# A minibinder interface on a bacterial transcriptional repressor

## The starting complex

The starting design was an 87-residue minibinder that lay against its target, a transcriptional repressor from Pseudomonadota, mainly through its second helix. All structures and changes in binding described here were computed, and none was measured.

Target sequence: MSNIETAILKAEQRCRDHGSRLTPRRRQVLRALIEAGEPISAYGLLEVCNTQGLDAMPAMSMYRILDYLVEQQLAHRLESSKKYVACSHINCCTEHFQRTHFLICSECSQVREVEVSEALIASLSGLAGAEGFHLSSRQLEFPGVCKECH

Starting binder sequence: MTMDEVFIQLSKLFAKRFGWSERRRLAFLNNLYWEMYYNYSHLTTEEFLEKMAEKMKNEERKKFLREYTKWLKAYRRRNGGSSGRSQ

On helix 2 of the binder, L26 and L29 rested against target Y43, while N30, N31 and E35 made polar contacts with target K82. Binder Y33, W34, Y37 and Y38 gathered around target Y63, reaching both its helix and the strand residues R77 and Y84. From helix 1, binder M3 touched target M60. Each variant was made from the best design then available, called the parent, and compared with it.

## Along the second helix

Introducing N to D at position 30 and E to L at position 35 increased the binder's predicted affinity. Binder N30 had touched target S41 and hydrogen-bonded to the backbone of target K82, whereas D30 hydrogen-bonded to S41 itself, whose hydroxyl suits a carboxylate. L35 gave up the salt bridge to target K82 and found no lasting partner. Elsewhere, binder D4 gained a hydrogen bond to the backbone of target A59, and binder Y33 reached target M60. Neither change could be credited alone, and both were carried forward.

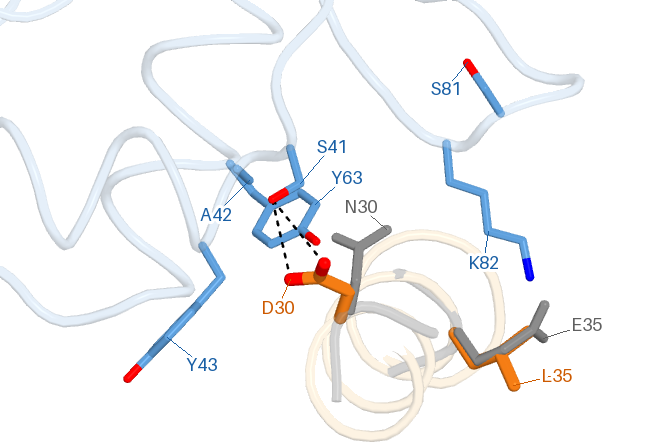
N to D at position 30 and E to L at position 35 near target S41, Y43, Y63 and K82, with old side chains in gray, new ones in orange and target residues in blue. In every panel, a dashed line is a polar contact in that particular model; a bond that most other predictions lack is treated as absent in the text.

The variant with L to F at position 29 and Y to H at position 37 performed far worse than the parent in the predictions. F29 still lay against target Y43. H37 kept the tyrosine's contacts with target M60, Y63 and D67, including the hydrogen bond to D67, but no longer reached R64. Binder D4 also lost its bond to target A59, and binder Y33 left target Y43. Either the bulkier residue at 29 or the smaller ring at 37 might have disturbed the fit.

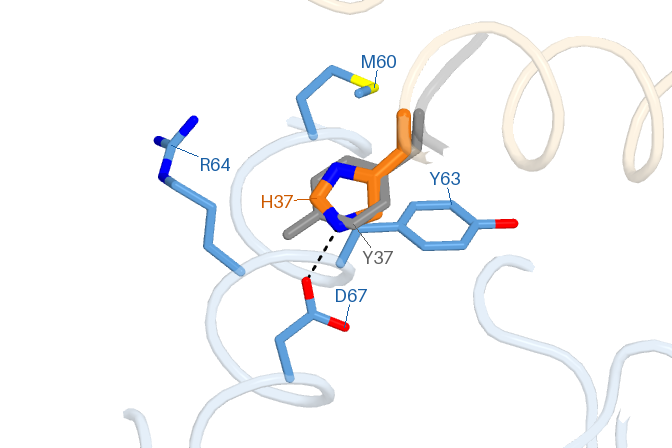
Y to H at position 37, with target M60, Y63, R64 and D67.

Under L to M at position 29, the computed affinity hardly moved. Methionine met target Y43 as leucine had, suggesting that a flexible hydrophobic chain of similar size served equally well. The parent kept its leucine.

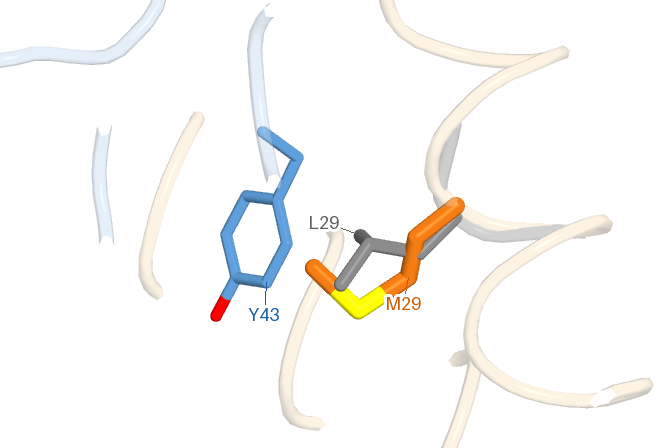
L to M at position 29, beside target Y43.

Y to H at position 38 was, by prediction, a large loss for binding. Binder Y38 had fitted against target Y63, D67 and R77 and hydrogen-bonded to D67 and Y84. H38 only grazed Y63, R77 and Y84 and made neither bond. The shorter imidazole probably could not reach the partners of the tyrosine hydroxyl.

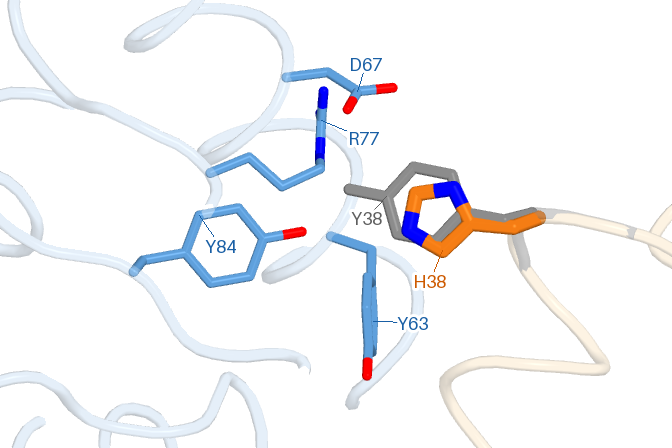
Y to H at position 38, with target Y63, D67, R77 and Y84.

## Helix 1 and the middle of helix 2

The variant with K to F at position 12 was predicted to engage the target more strongly than the parent did. Neither residue at this helix 1 position made lasting contact with the target, so the contacts did not explain the gain, although an effect on the binder's own packing was possible. F12 was carried forward.

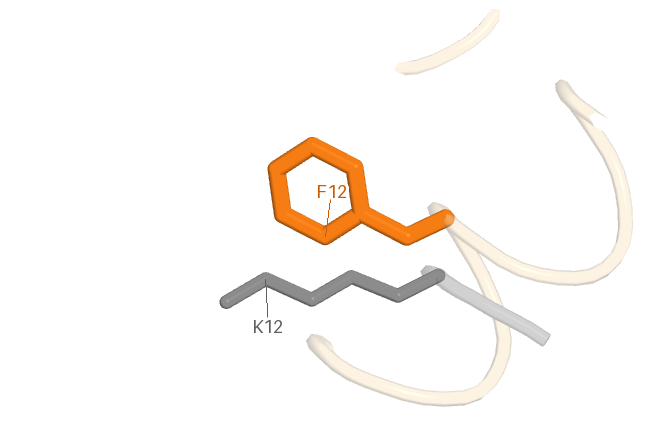
K to F at position 12, with no target residue near enough to be drawn.

Benchmarked against the parent, the variant with D to Y at position 30 and W to I at position 34 ranked far lower for predicted binding. Binder D30 had hydrogen-bonded to target S41. Binder W34 had spread across target R77, E79, K82 and Y84 and made a backbone hydrogen bond with Y63. The variant could not be placed reliably on the target, so its contacts were unknown. Crowding near S41 and removal of the broad indole were both plausible causes.

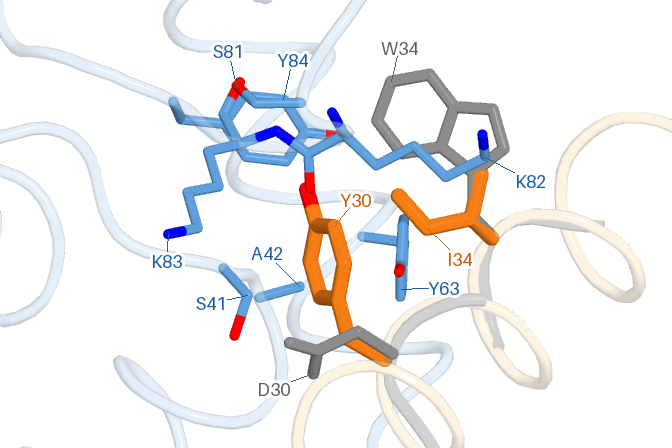
D to Y at position 30 and W to I at position 34, laid onto the parent's pose near target S41, Y63, K82 and Y84.

Introducing D to E at position 4 sharply decreased the predicted affinity. Binder E4 retained the hydrogen bond to the backbone of target A59 and added a contact with P58, so no lost interaction accounted for the result. One possibility was that the longer side chain held the bond only with poorer geometry.

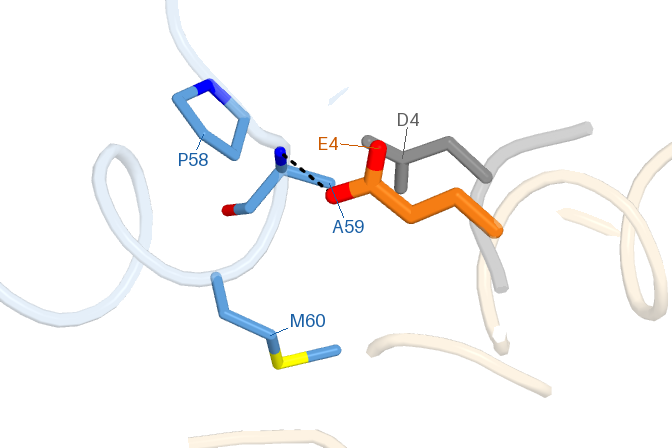
D to E at position 4, with target P58, A59 and M60.

The variant combining D to E at position 4 with Y to H at position 37 performed far worse than the parent in the calculation. Here E4 merely brushed target P58 and A59, without the hydrogen bond. H37 again kept its contacts with target M60, Y63 and D67 while missing R64. Since E4 alone had already caused a large predicted loss, the histidine's share remained unknown.

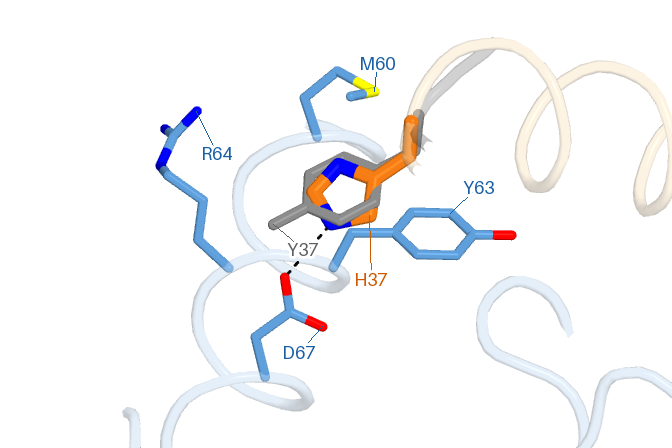
Y to H at position 37 in this double variant, with target M60, Y63, R64 and D67.

Under W to Y at position 34, the modelled affinity fell steeply. Binder Y34 preserved the backbone hydrogen bond with target Y63 and lay against Y63 and K82, but lost the tryptophan's contacts with R77, E79 and Y84. The bond from binder D4 to target A59 also disappeared. A single aromatic ring appeared too small to span this part of the target.

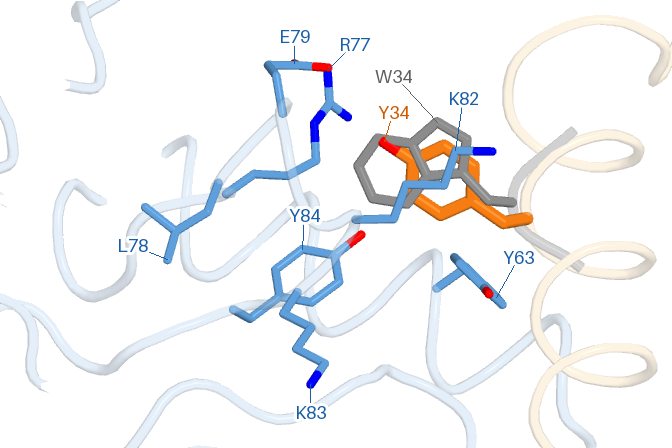
W to Y at position 34, with target Y63, R77, E79, K82 and Y84.

## The surface from target Y43 to D67

L to R at position 26 was of little consequence for predicted binding. The binder exchanged a hydrophobic contact with target Y43 for a salt bridge with target E47. The two may have been of similar value, or both minor, as exposed ion pairs often are. L26 was retained.

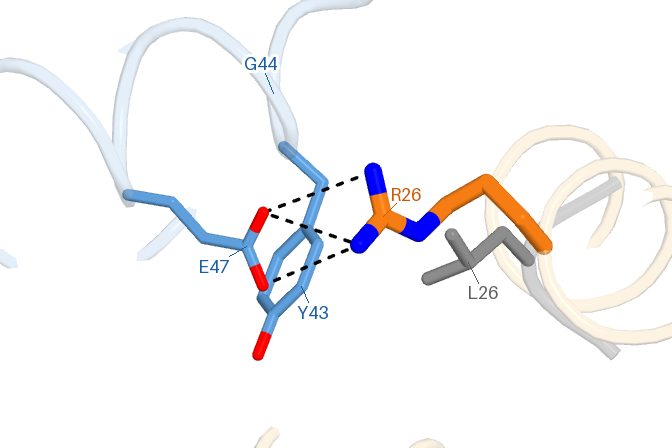
L to R at position 26, with target Y43, G44 and E47.

The variant with Y to I at position 37 was expected to engage the target much less strongly than the parent did. Binder Y37 had lain along target M60, Y63, R64 and D67, hydrogen-bonding to D67, whereas the modelling gave no trustworthy placement for the variant. Isoleucine offers neither a flat ring nor a hydrogen-bond donor in its side chain, and either absence could have mattered.

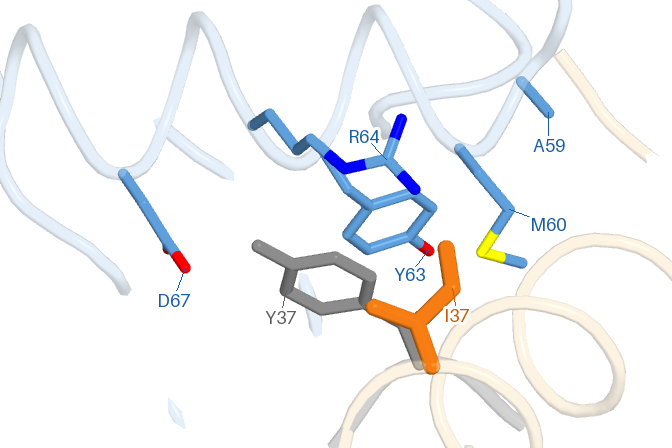
Y to I at position 37, laid onto the parent's pose beside target M60, Y63, R64 and D67.

Set against the parent, the variant with D to G at position 4 and I to A at position 8 ranked far lower for computed binding. Binder D4 had bonded to the backbone of target A59, and binder I8 had rested on target Y43. Neither small replacement maintained a contact. Helix 1 thus lost much of its hold, and glycine may also have loosened the helix, but the two changes could not be weighed separately.

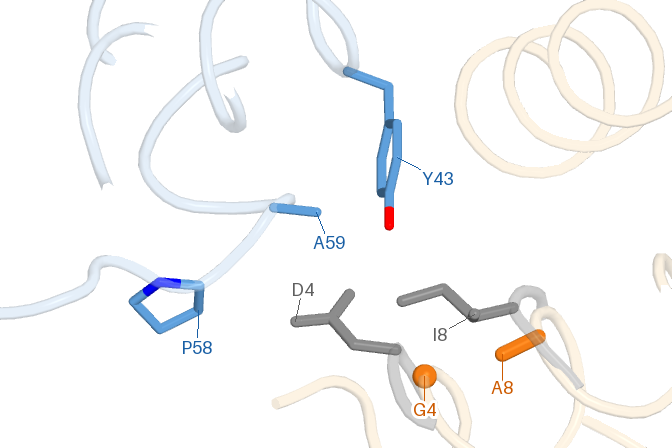
D to G at position 4 and I to A at position 8, with target Y43, P58 and A59.

Introducing Y to L at position 33 increased the predicted affinity. Binder L33 kept the tyrosine's contacts with target Y43, A59 and Y63 and gave up M60, while binder D4 now sat against A59 as well as bonding to it. A compact, nonpolar side chain may have fitted better between the two target tyrosines and let helix 1 settle. L33 was carried forward.

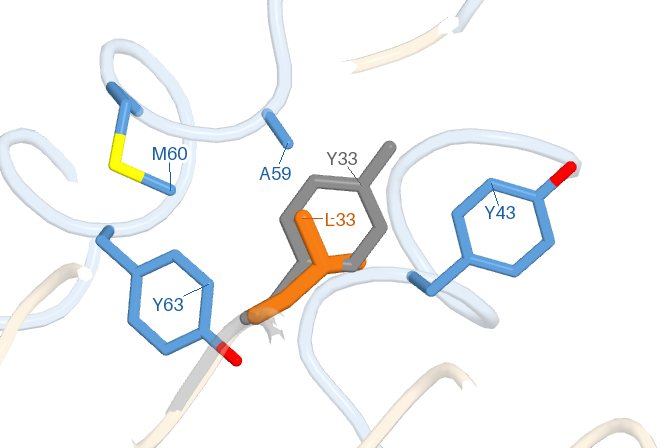
Y to L at position 33, with target Y43, A59, M60 and Y63.

## Outlying positions and the neighbours of target Y43

The variant with S to K at position 82 of the binder performed on par with the parent in the predictions. This position lay in a loop near the binder's C terminus, and neither residue held any contact with the target, so the added charge apparently had no partner there. The change was not kept.

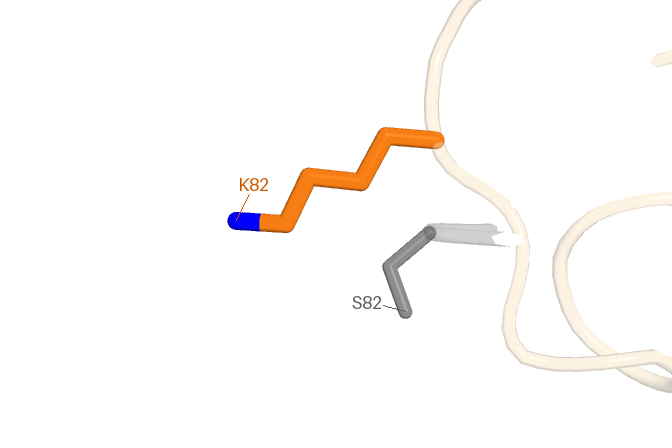
S to K at binder position 82, with the parent laid onto the variant's pose and no target residue near enough to be drawn.

Under L to A at position 13 and L to R at position 26, the predicted affinity stayed about level. Binder position 13 lay away from the target with either residue. R26 again formed a salt bridge with target E47 and this time also kept the contact with Y43, yet the pair brought no evident benefit and was not adopted.

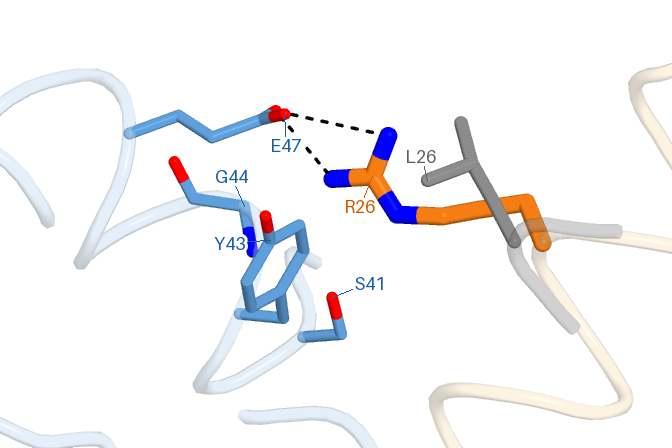
L to R at position 26 in this double variant, with target S41, Y43, G44 and E47.

E to F at position 46 was essentially neutral for modelled binding. Neither side chain at this site on binder helix 3 engaged the target, consistent with the lack of effect, and the glutamate remained.

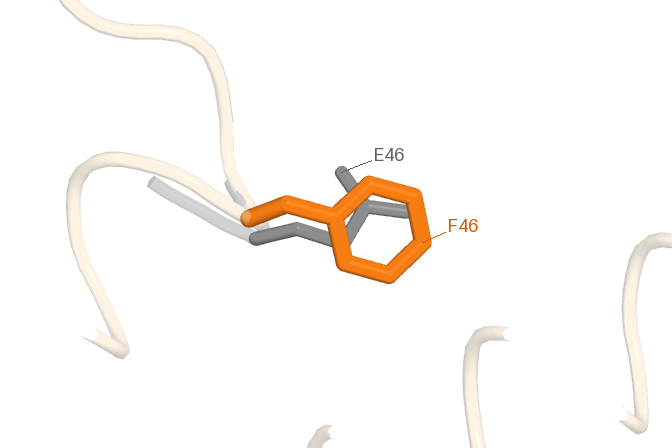
E to F at position 46, with no target residue near enough to be drawn.

The variant with L to E at position 33 was predicted to engage the target far less strongly than the parent did. Binder E33 still touched target A59 and Y63 but lost Y43. Binder D4 no longer nestled against A59, although binder D30 gained a hydrogen bond to the backbone of target Y43. The likely cost was that of placing a carboxylate in a largely nonpolar site that had accepted both tyrosine and leucine.

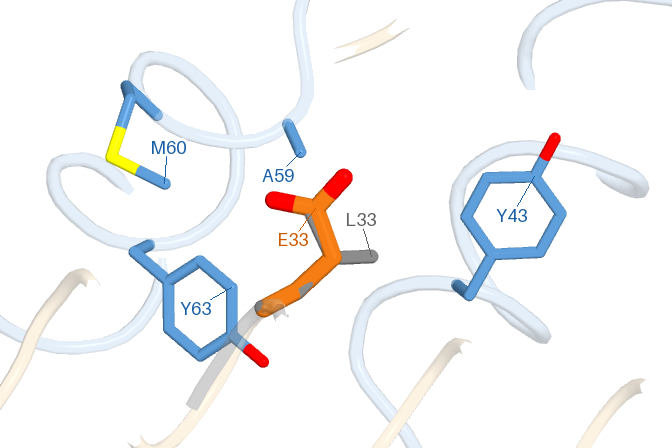
L to E at position 33, with target Y43, A59, M60 and Y63.

Compared with the parent, the variant with I to T at position 8 and L to V at position 29 ranked lower for predicted binding. Both original binder residues had leaned on target Y43. V29 still did so, but T8 made only glancing contact. Thinner hydrophobic cover over that ring was a plausible cause, though neither change was tested alone.

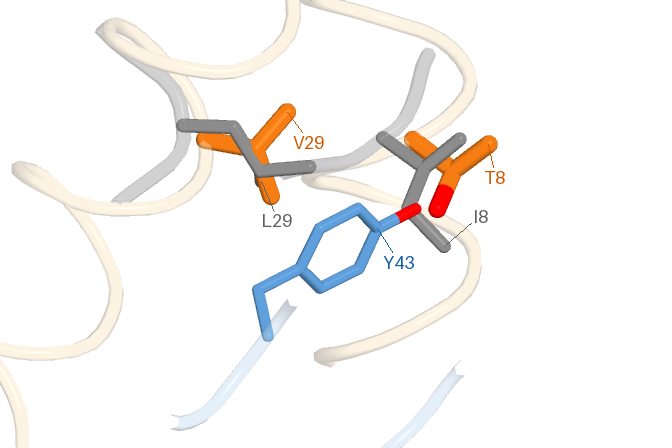
I to T at position 8 and L to V at position 29, beside target Y43.

Introducing L to T at position 26 left the computed affinity about unchanged. Binder T26 lost the leucine's contact with target Y43 and made no other. Taken with the arginine variants, this suggested that position 26 contributed little, and the parent stood.

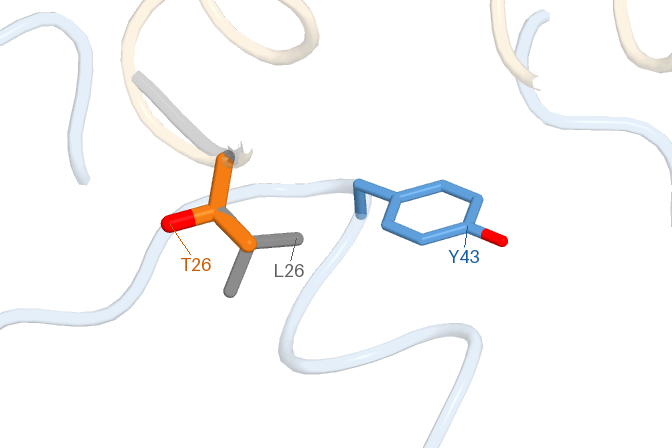
L to T at position 26, beside target Y43.

## The interface as a whole

The best design carried K to F at position 12, N to D at position 30, Y to L at position 33 and E to L at position 35. Its predicted binding was far better than that of the starting design, and its interface was modelled with confidence.

Final binder sequence: MTMDEVFIQLSFLFAKRFGWSERRRLAFLDNLLWLMYYNYSHLTTEEFLEKMAEKMKNEERKKFLREYTKWLKAYRRRNGGSSGRSQ

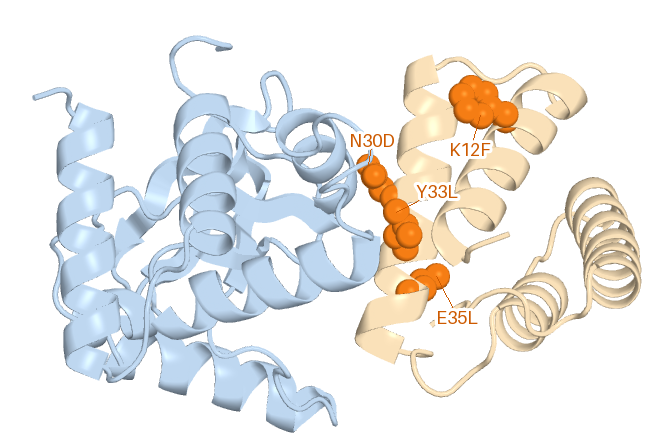
The final complex, with the target in pale blue, the binder in pale orange and the side chains that differ from the start as orange spheres.

The predictions favored large aromatic side chains on helix 2 of the binder: tryptophan at 34 to span target R77, E79, K82 and Y84, tyrosine at 37 along the helix from target M60 to D67, and tyrosine at 38 to hydrogen-bond with target D67, R77 and Y84. At binder position 33, among target Y43, A59 and Y63, they preferred leucine to tyrosine. Around this centre they favored aspartate at 4, bonded to the backbone of target A59, and hydrophobic cover for target Y43 from isoleucine at 8 and leucine or methionine at 29, although position 8 was never varied alone. Aspartate at 30, facing target S41, and leucine at 35 were supported only as a pair, and phenylalanine at 12 helped without contacting the target.

Binder positions 13, 26, 46 and 82 tolerated the changes tried, and a new salt bridge to target E47 offered no predicted advantage. The changes to avoid, on these predictions, were smaller side chains at binder positions 34, 37 and 38, a negative charge at 33, and even the modest lengthening of aspartate to glutamate at 4.